User: The target is a helix-turn-helix protein from Curtobacterium, possibly just one domain of it, and the binder is a nanobody.

Target sequence: MSASTGELAAVGIDVGAQKPAVARALVCIEARYRGRLTEPEIAAASGYSKRGLQEAFQRDLGIPPSAVVRLLRLHRARTMILANPYQPVGTAAAASGIPHFGRFSGYYRAQYGETPSDTAHAARARLPV

Starting nanobody: QVQLQESGGGLVQAGGSLRLSCTTSGFTFRGLPESWFRQAPGEEREFVGAIYWPNGKTDYADSVKGRFTISRDNAKNTFYLQMNSLKTEDTAVYYCARGIDPYGSSEIGVWGQGTQVTVSS

A model of the two together, with the target as the first chain:
């Protein structure tokens, strides 16, 4: 198994510390989170039933598979905002696989303690003139 | 199994200080916000403050701003609540939590067992 993957490590997940089935599910999520990704697809990649997948993620990570997908999407959106803080923040959300912008801002604030627009504003302030 | 354990509660005189610790175990994931809540007898649990991943931004309830500080030690899987200038109304059971959203957006959280803080006059 990989020692780590960059995006999973960036959201605080150590793939190398996981049991093989959970690691397979995480690799599947990292590869596919930007597009449509269904829970059956994640379960199939891991060798778990849908219920088994939920139980394994709750036991080993303390969050469900859908929350891992969301964390990766939020991380990508944040990375895109920091890299290009003048683009509309909704563009970064859409490119990261986030299906509904209204919920994006709420989840983003819950994760980072600031809105996507706050991130963009702070990043503009750090750019050279 | 993800578990949170508070420590550092106890009896303290008004005006005094106390530091609570919350140690996490049984998990390999660290990328969620970490927070403190409190509950006095007969009252609903209320938000005290949070520290966010990865930049360490903090947020506090108005009733504790300037007196309480949250910090994190990732190497020890521990986060802290430093409580200064304690008042009798700070008396409560204090709970640490992980992934609990003070704005009501998320249901993925884990709670600690609680530790009693009693502030005497």
């Amino acid at each position: 198994m990989s020692a780590s993957t960059g995006e999973l490590a960036a959201v605080g997940i150590d793939v190398g510390a996981q049991k093989p089935a959970v690691a397979r599910a995480l690799v599947c999520i990292e590869a596919r989170y930007r597009g449509r990704l269904t829970e059956p697809e994640i379960a199939a990649a891991s060798g778990y039933s849908k219920r088994g997948l939920q139980e394994a993620f709750q036991r080993d990570l303390g969050i469900p598979p859908s929350a891992v997908v969301r964390l990766l999407r939020l991380h990508r959106a944040r990375t895109m905002i920091l890299a290009n803080p003048y683009q509309p923040v909704g563009t970064a959300a859409a490119a990261s696989g986030i299906p509904h912008f209204g919920r994006f801002s709420g989840y983003y604030r819950a994760q980072y303690g600031e809105t996507p627009s706050d991130t963009a504003h702070a990043a503009r302030a750090r750019l050279p003139v | 199994q993800v578990q949170l354990q508070e420590s550092g509660g106890g009896l303290v005189q008004a005006g005094g200080s106390l530091r609570l610790s919350c140690t996490t175990s049984g998990f390999t994931f660290r990328g969620l916000p970490e927070s403190w809540f409190r509950q006095a007898p007969g009252e609903e649990r209320e938000f005290v403050g949070a520290i966010y991943w990865p930049n360490g931004k903090t947020d506090y309830a108005d009733s504790v701003k300037g007196r309480f500080t949250i910090s994190r030690d990732n190497a020890k899987n521990t986060f802290y609540l430093q409580m200064n200038s304690l008042k009798t109304e700070d008396t409560a059971v204090y709970y640490c939590a992980r992934g609990i959203d003070p704005y009501g957006s998320s249901e993925i959280g884990v709670w600690g067992q609680g530790t009693q803080v009693t502030v005497s006059s």

Where is the site?

Expert: The structures and outcomes here are all computed, so read every effect on binding as a prediction, not a measurement. Numbering runs sequentially along each chain and follows no antibody scheme.

The target offers a largely nonpolar patch around V11, G12, I13, L61, I63 and L71, which the nanobody's CDR1 approaches. Nearby, target R109 to Y112 end a helix and lead into a loop at G113, where CDR2 sits. CDR3 reaches both this helix end and the surface around target A67.

User: The first step is L32N+K57I. Binder L32 in CDR1 rests on target L71, while K57 in CDR2 hydrogen-bonds to the backbone of target G113. Is the variant predicted to bind more tightly than the starting design, our incumbent?

Expert: No, predicted binding is far weaker, so the incumbent stays. N32 only grazes target I63, and I57 lies against target G113 and E114 without the hydrogen bond. Losing either the nonpolar contact or that bond could be responsible.

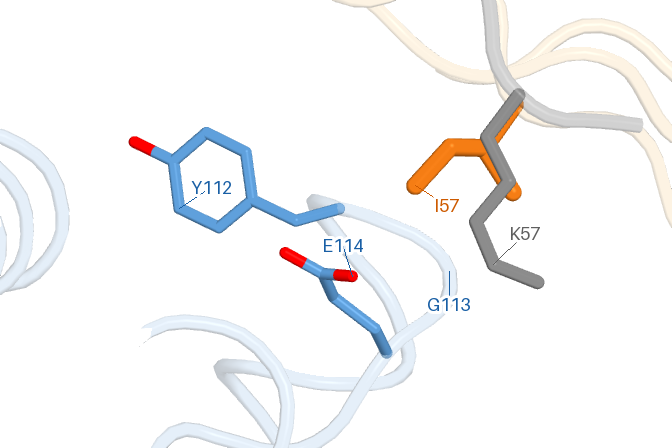
K57I beside target Y112, G113 and E114, with the old side chain gray, the new one orange and target residues blue. Dashes in these pictures mark polar contacts in a single prediction; the text follows the consensus of the predictions, so the two can differ.

User: Binder F29 in CDR1 nestles among target G12, I13, I63 and L71. My colleague expects F29Q to bind more poorly than the incumbent. Do the predictions agree?

Expert: No, predicted binding is comparable, and F29 stays. Glutamine still meets target I13 and I63 and adds a hydrogen bond to the backbone of target V11, which may offset the loss of the ring.

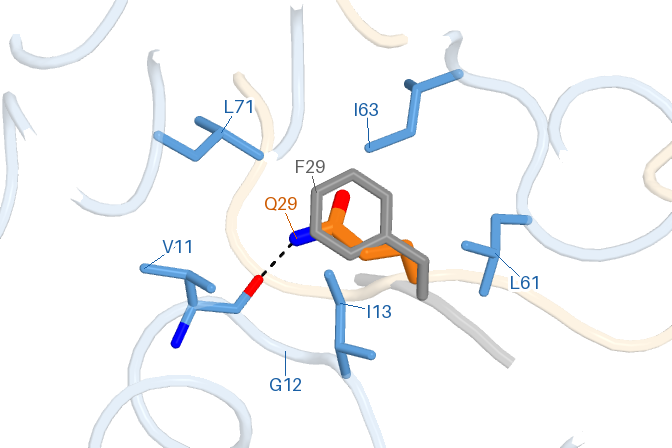
F29Q among target V11, G12, I13, L61, I63 and L71.

User: Binder I108 in CDR3 touches target I63, P64 and A67. What happens to binding with I108G?

Expert: It is predicted to be roughly unchanged, and I108 is retained. Glycine merely skims target G62 and P64, so the isoleucine's contacts appear to contribute little.

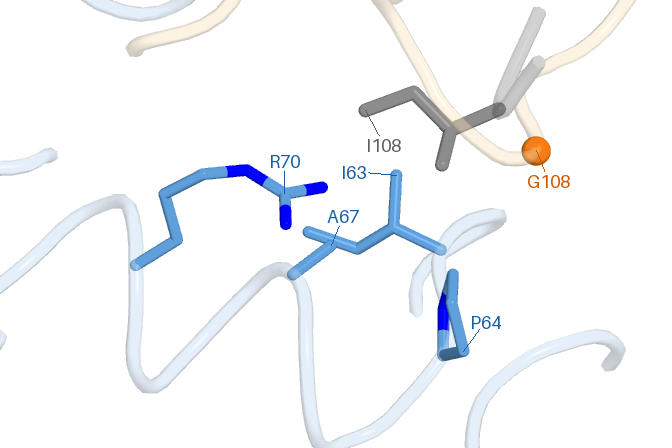
I108G near target I63, P64, A67 and R70.

User: Binder D101 in CDR3 sits against target A110. Does the D101N variant bind more tightly than the incumbent?

Expert: Yes, it is predicted to, and it becomes the incumbent. N101 hydrogen-bonds to the backbone of target A110. Carbonyls exposed at the end of a helix tend to suit an amide donor better than a negative charge, which may explain the gain. It comes even though binder L32 loses target L71 and binder I108 loses target A67.

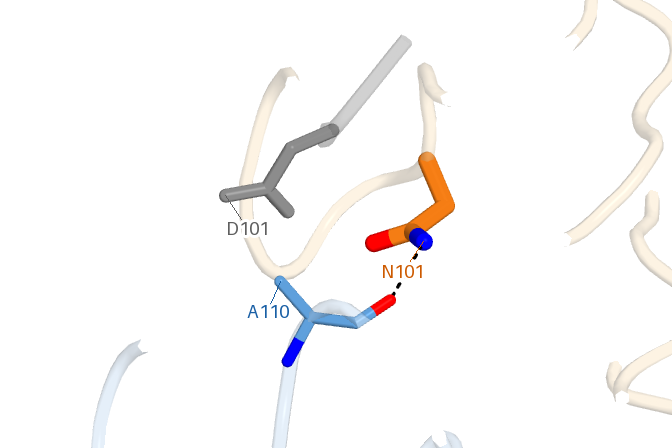
D101N next to target A110.

User: Binder F29 now touches target L61 as well as its earlier partners. Is F29D a poorer binder than the incumbent, as my colleague suspects?

Expert: Yes, far poorer in the predictions, so it is dropped. D29 makes no lasting contact with the target, and binder V2 loses target G62. Since neutral glutamine is tolerated here, the likely problem is a short, charged side chain facing a nonpolar patch.

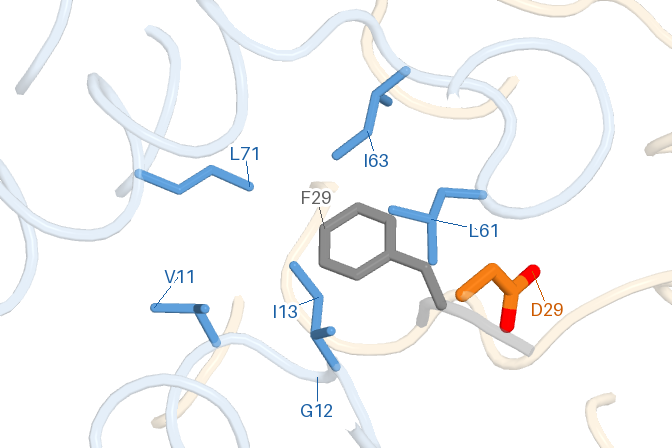
F29D with target V11, G12, I13, L61, I63 and L71.

User: Binder P54 in CDR2 leans on target Y112. What happens if we go with P54Y?

Expert: Predicted binding gets much weaker, and proline stays. Tyrosine touches target Q111 and Y112 and hydrogen-bonds to the backbone of target A10, so the contacts do not explain the loss. Perhaps the bulky ring is hard for this loop to accommodate.

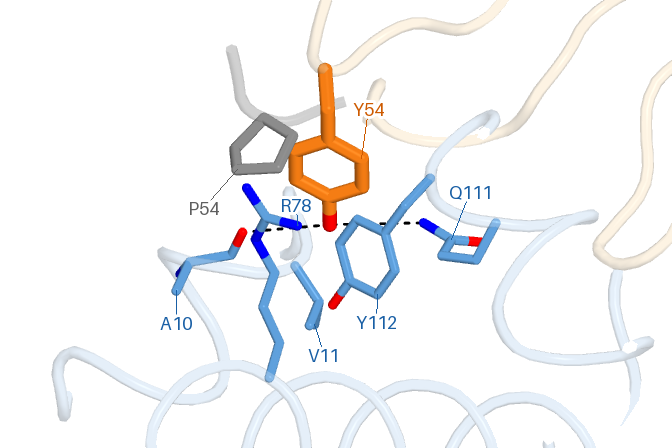
P54Y near target A10, V11, R78, Q111 and Y112.

User: In CDR1, binder L32 now only brushes target I63 and Q111, while binder P33 rests on that same Q111. Does L32T+P33T bind more tightly than the incumbent?

Expert: No, computed binding is far weaker, and neither mutation is kept. T32 has no stable contact, and T33 scarcely reaches target A110 and Q111. Reduced packing or loss of proline's rigidity may matter, but the two mutations cannot be separated.

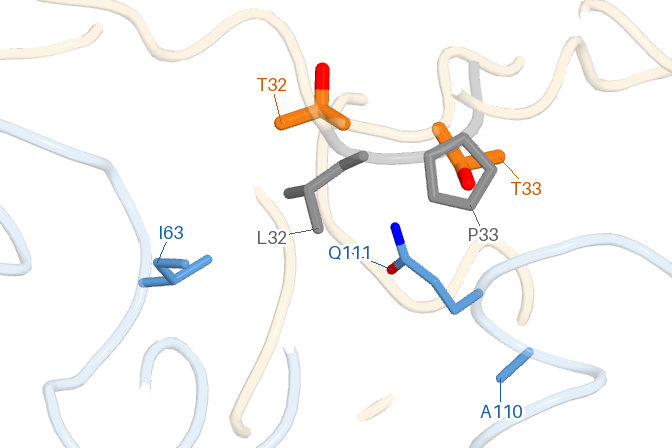
L32T+P33T beside target I63, A110 and Q111.

User: Take P33I+Y52K. Binder P33 touches target Q111, and Y52 in CDR2 lies along target Q111, Y112 and G113. My colleague thinks this variant binds more poorly. Is that so?

Expert: Yes, by a large predicted margin, so the incumbent holds. Both new residues keep those partners, and K52 also reaches target A110, but binder Y103 loses target R109. A flexible, charged lysine may be a poor substitute for a flat ring, although removing the proline could also contribute.

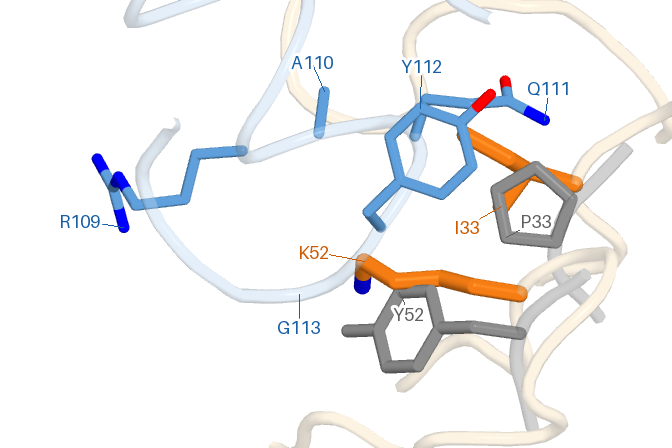
P33I+Y52K against target R109, A110, Q111, Y112 and G113.

User: What happens with Y52V alone, replacing that ring along target Q111 to G113?

Expert: Modelled binding gets much weaker, and the mutation is discarded. Valine touches target Q111 and Y112 but no longer G113, and binder Y103 again loses target R109. This suggests that the position needs the reach and broad face of an aromatic ring.

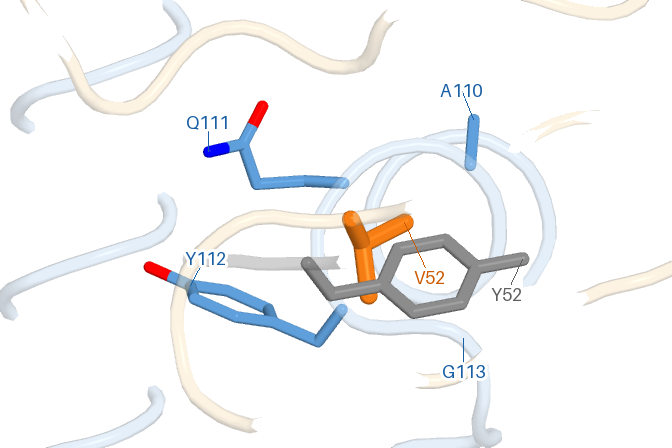
Y52V beside target A110, Q111, Y112 and G113.

User: Binder G26 in CDR1 grazes target D60, and E107 in CDR3 forms a salt bridge with target R70. Does G26A+E107M bind more tightly than the incumbent?

Expert: No, predicted binding is weaker, so both are left behind. A26 has no steady partner, and M107 hardly touches target R70. The lost charge pair is a plausible cause, though an effect of G26A cannot be excluded.

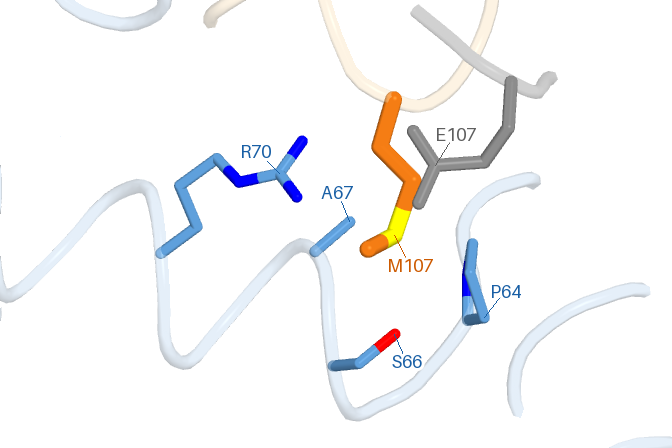
E107M near target P64, S66, A67 and R70.

User: Binder K57 and N101 hydrogen-bond to the target backbone at G113 and A110, respectively. My colleague expects poorer binding from K57R+N101D. Is that the prediction?

Expert: Yes, and the incumbent stands. Arginine preserves the bond to target G113, but aspartate touches target A110 without one, and binder P54 loses target Y112. Undoing the favorable D101N mutation probably explains the decline, although arginine's own effect is not isolated.

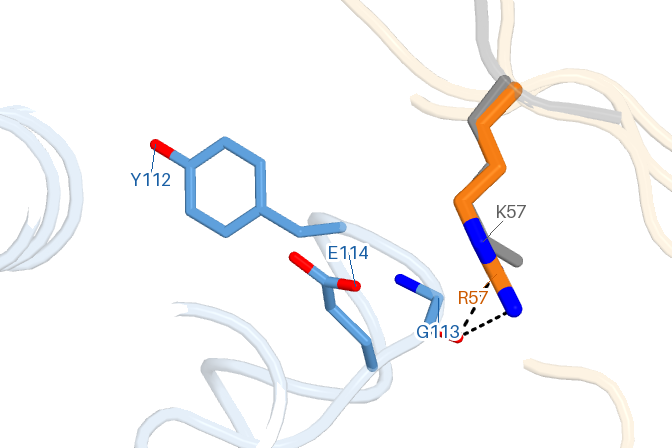
K57R next to target Y112, G113 and E114.

User: Binder Y52 covers target Q111 to G113, while P102 in CDR3 has no regular target contact. What happens with Y52F+P102A?

Expert: Predicted binding improves, and both mutations join D101N in the incumbent. F52 keeps the same partners, so the hydroxyl seems dispensable. A102 forms a backbone-to-backbone hydrogen bond with target A110, plausibly using the NH that proline lacks. Binder I100 and V110 also gain target L71 and G62, respectively, while binder P54 loses target Y112. The credit belongs to the pair, since neither mutation appears alone.

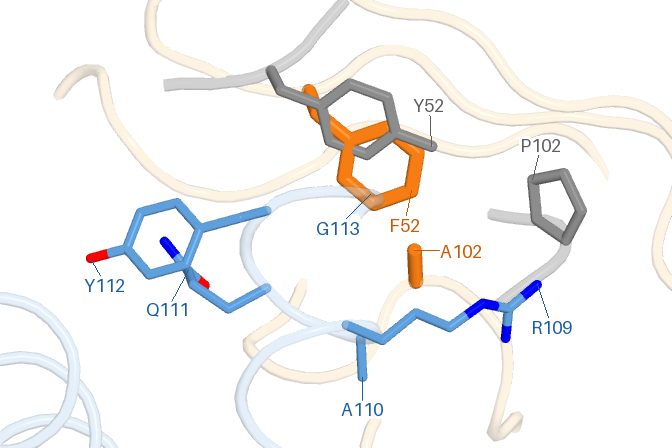
Y52F+P102A with target R109, A110, Q111, Y112 and G113.

User: Binder P54 now just skims target R78. Does P54T bind more tightly than the incumbent?

Expert: No, predicted binding is essentially unchanged, and proline remains. Threonine settles against target R78 and Y112, and binder N55 bonds to the backbone of that tyrosine, but binder K57 loses its hold on target G113. These changes may cancel out.

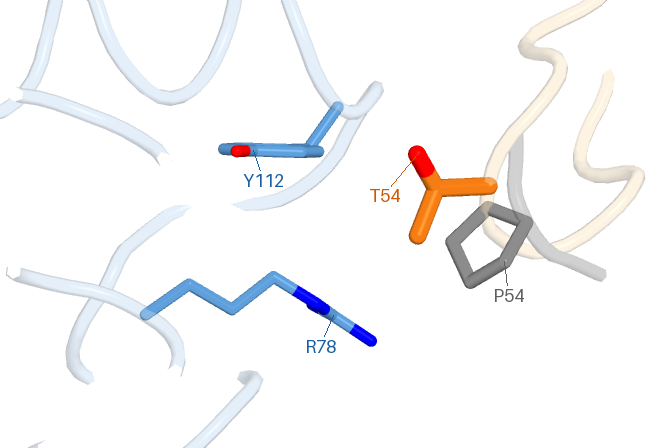
P54T beside target R78 and Y112.

User: Consider G31A+P54T. In CDR1, the backbone of G31 hydrogen-bonds to target Q111, and binder P54 has its light contact with target R78. Does this pair bind more poorly, as my colleague thinks?

Expert: No, computed binding is comparable, and the incumbent is unchanged. A31 keeps the backbone bond and adds contact with target V11 and L71, while T54 again meets target R78 and Y112. Binder K57 loses its hydrogen bond to target G113, possibly offsetting the added packing.

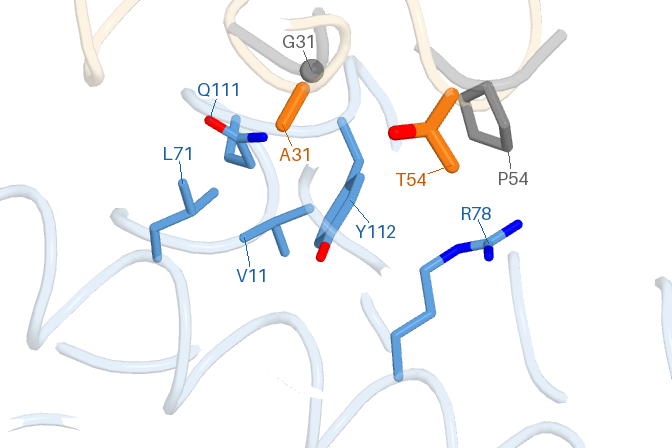
G31A+P54T among target V11, L71, R78, Q111 and Y112.

User: Binder F27 in CDR1 makes no consistent contact with the target. What happens with F27L?

Expert: Very little in the predictions, so F27 stays. Leucine finds no steady partner either, which fits a position that tolerates one nonpolar residue in place of another.

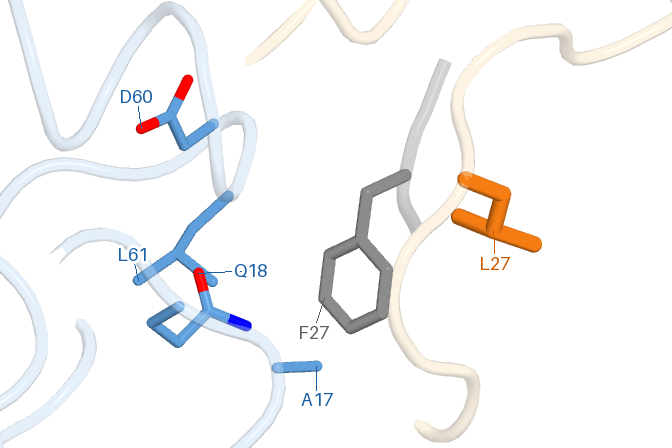
F27L near target A17, Q18, D60 and L61.

User: Binder F29 contacts target G12, I13, L61 and I63, and binder N101 now rests on target A110 without its earlier hydrogen bond. Does F29I+N101G bind more tightly than the incumbent?

Expert: No, modelled binding is weaker, and the pair is set aside. Isoleucine keeps the ring's partners, whereas glycine barely reaches target A110. Lost packing or a floppier CDR3 may be the cause, but isoleucine's branched shape could also fit less well.

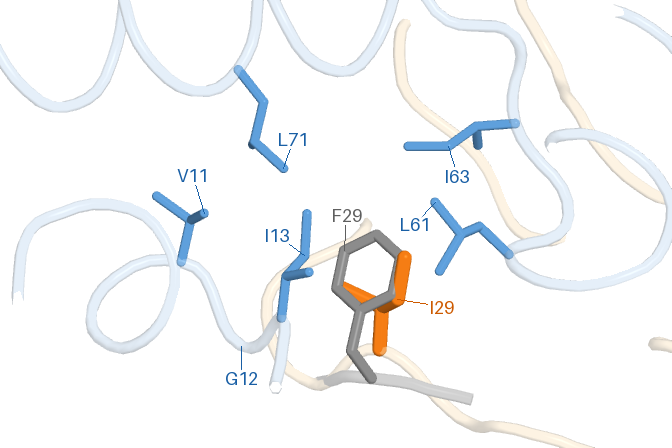
F29I among target V11, G12, I13, L61, I63 and L71.

User: Binder G31 meets target Q111 through its backbone. My colleague expects G31A alone to bind more poorly than the incumbent. Does it?

Expert: No, it is predicted to bind more strongly and becomes the incumbent. Alanine keeps the backbone bond and adds contact with target V11, its methyl group probably filling a small nonpolar space. Binder W53 and P54 gain target Y112, and binder I100 gains target R70, though binder F29 loses target L61. The accompanying P54T apparently masks this benefit in the earlier pair.

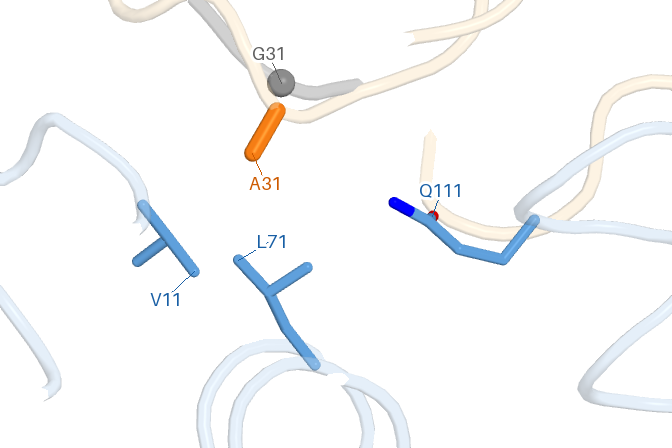
G31A beside target V11, L71 and Q111.

User: Which design is best overall?

Expert: It is G31A+Y52F+D101N+P102A, which is predicted to bind far better than the start and has a confidently modelled interface.

Final nanobody: QVQLQESGGGLVQAGGSLRLSCTTSGFTFRALPESWFRQAPGEEREFVGAIFWPNGKTDYADSVKGRFTISRDNAKNTFYLQMNSLKTEDTAVYYCARGINAYGSSEIGVWGQGTQVTVSS

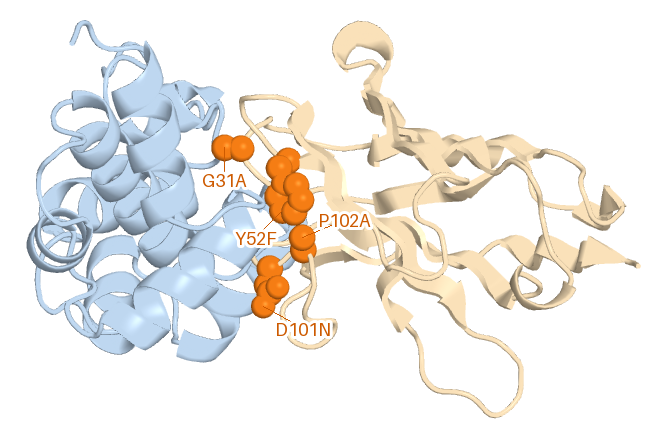
The whole final complex, with the target pale blue, the binder pale orange and side chains that differ from the start as orange spheres.

User: What does this target want from a binder?

Expert: The predictions favor engaging both the helix end and the nonpolar patch. At target A110, they favor neutral asparagine at binder 101 and, as part of a paired change, alanine at 102 with its backbone free to hydrogen-bond. Along target Q111 to G113, they favor an aromatic ring at binder 52. On the patch, they favor alanine at binder 31 and phenylalanine at 29, where glutamine is also tolerated.

Binder P33 against target Q111, binder K57 by target G113 and binder E107 paired with target R70 look worth keeping, although that evidence comes only from double mutations. Binder 27 tolerates leucine, and 108 tolerates glycine.

The predictions argue against aspartate at binder 29 or 101, valine and possibly lysine at 52, and bulky tyrosine at 54, where compact proline or threonine fits better.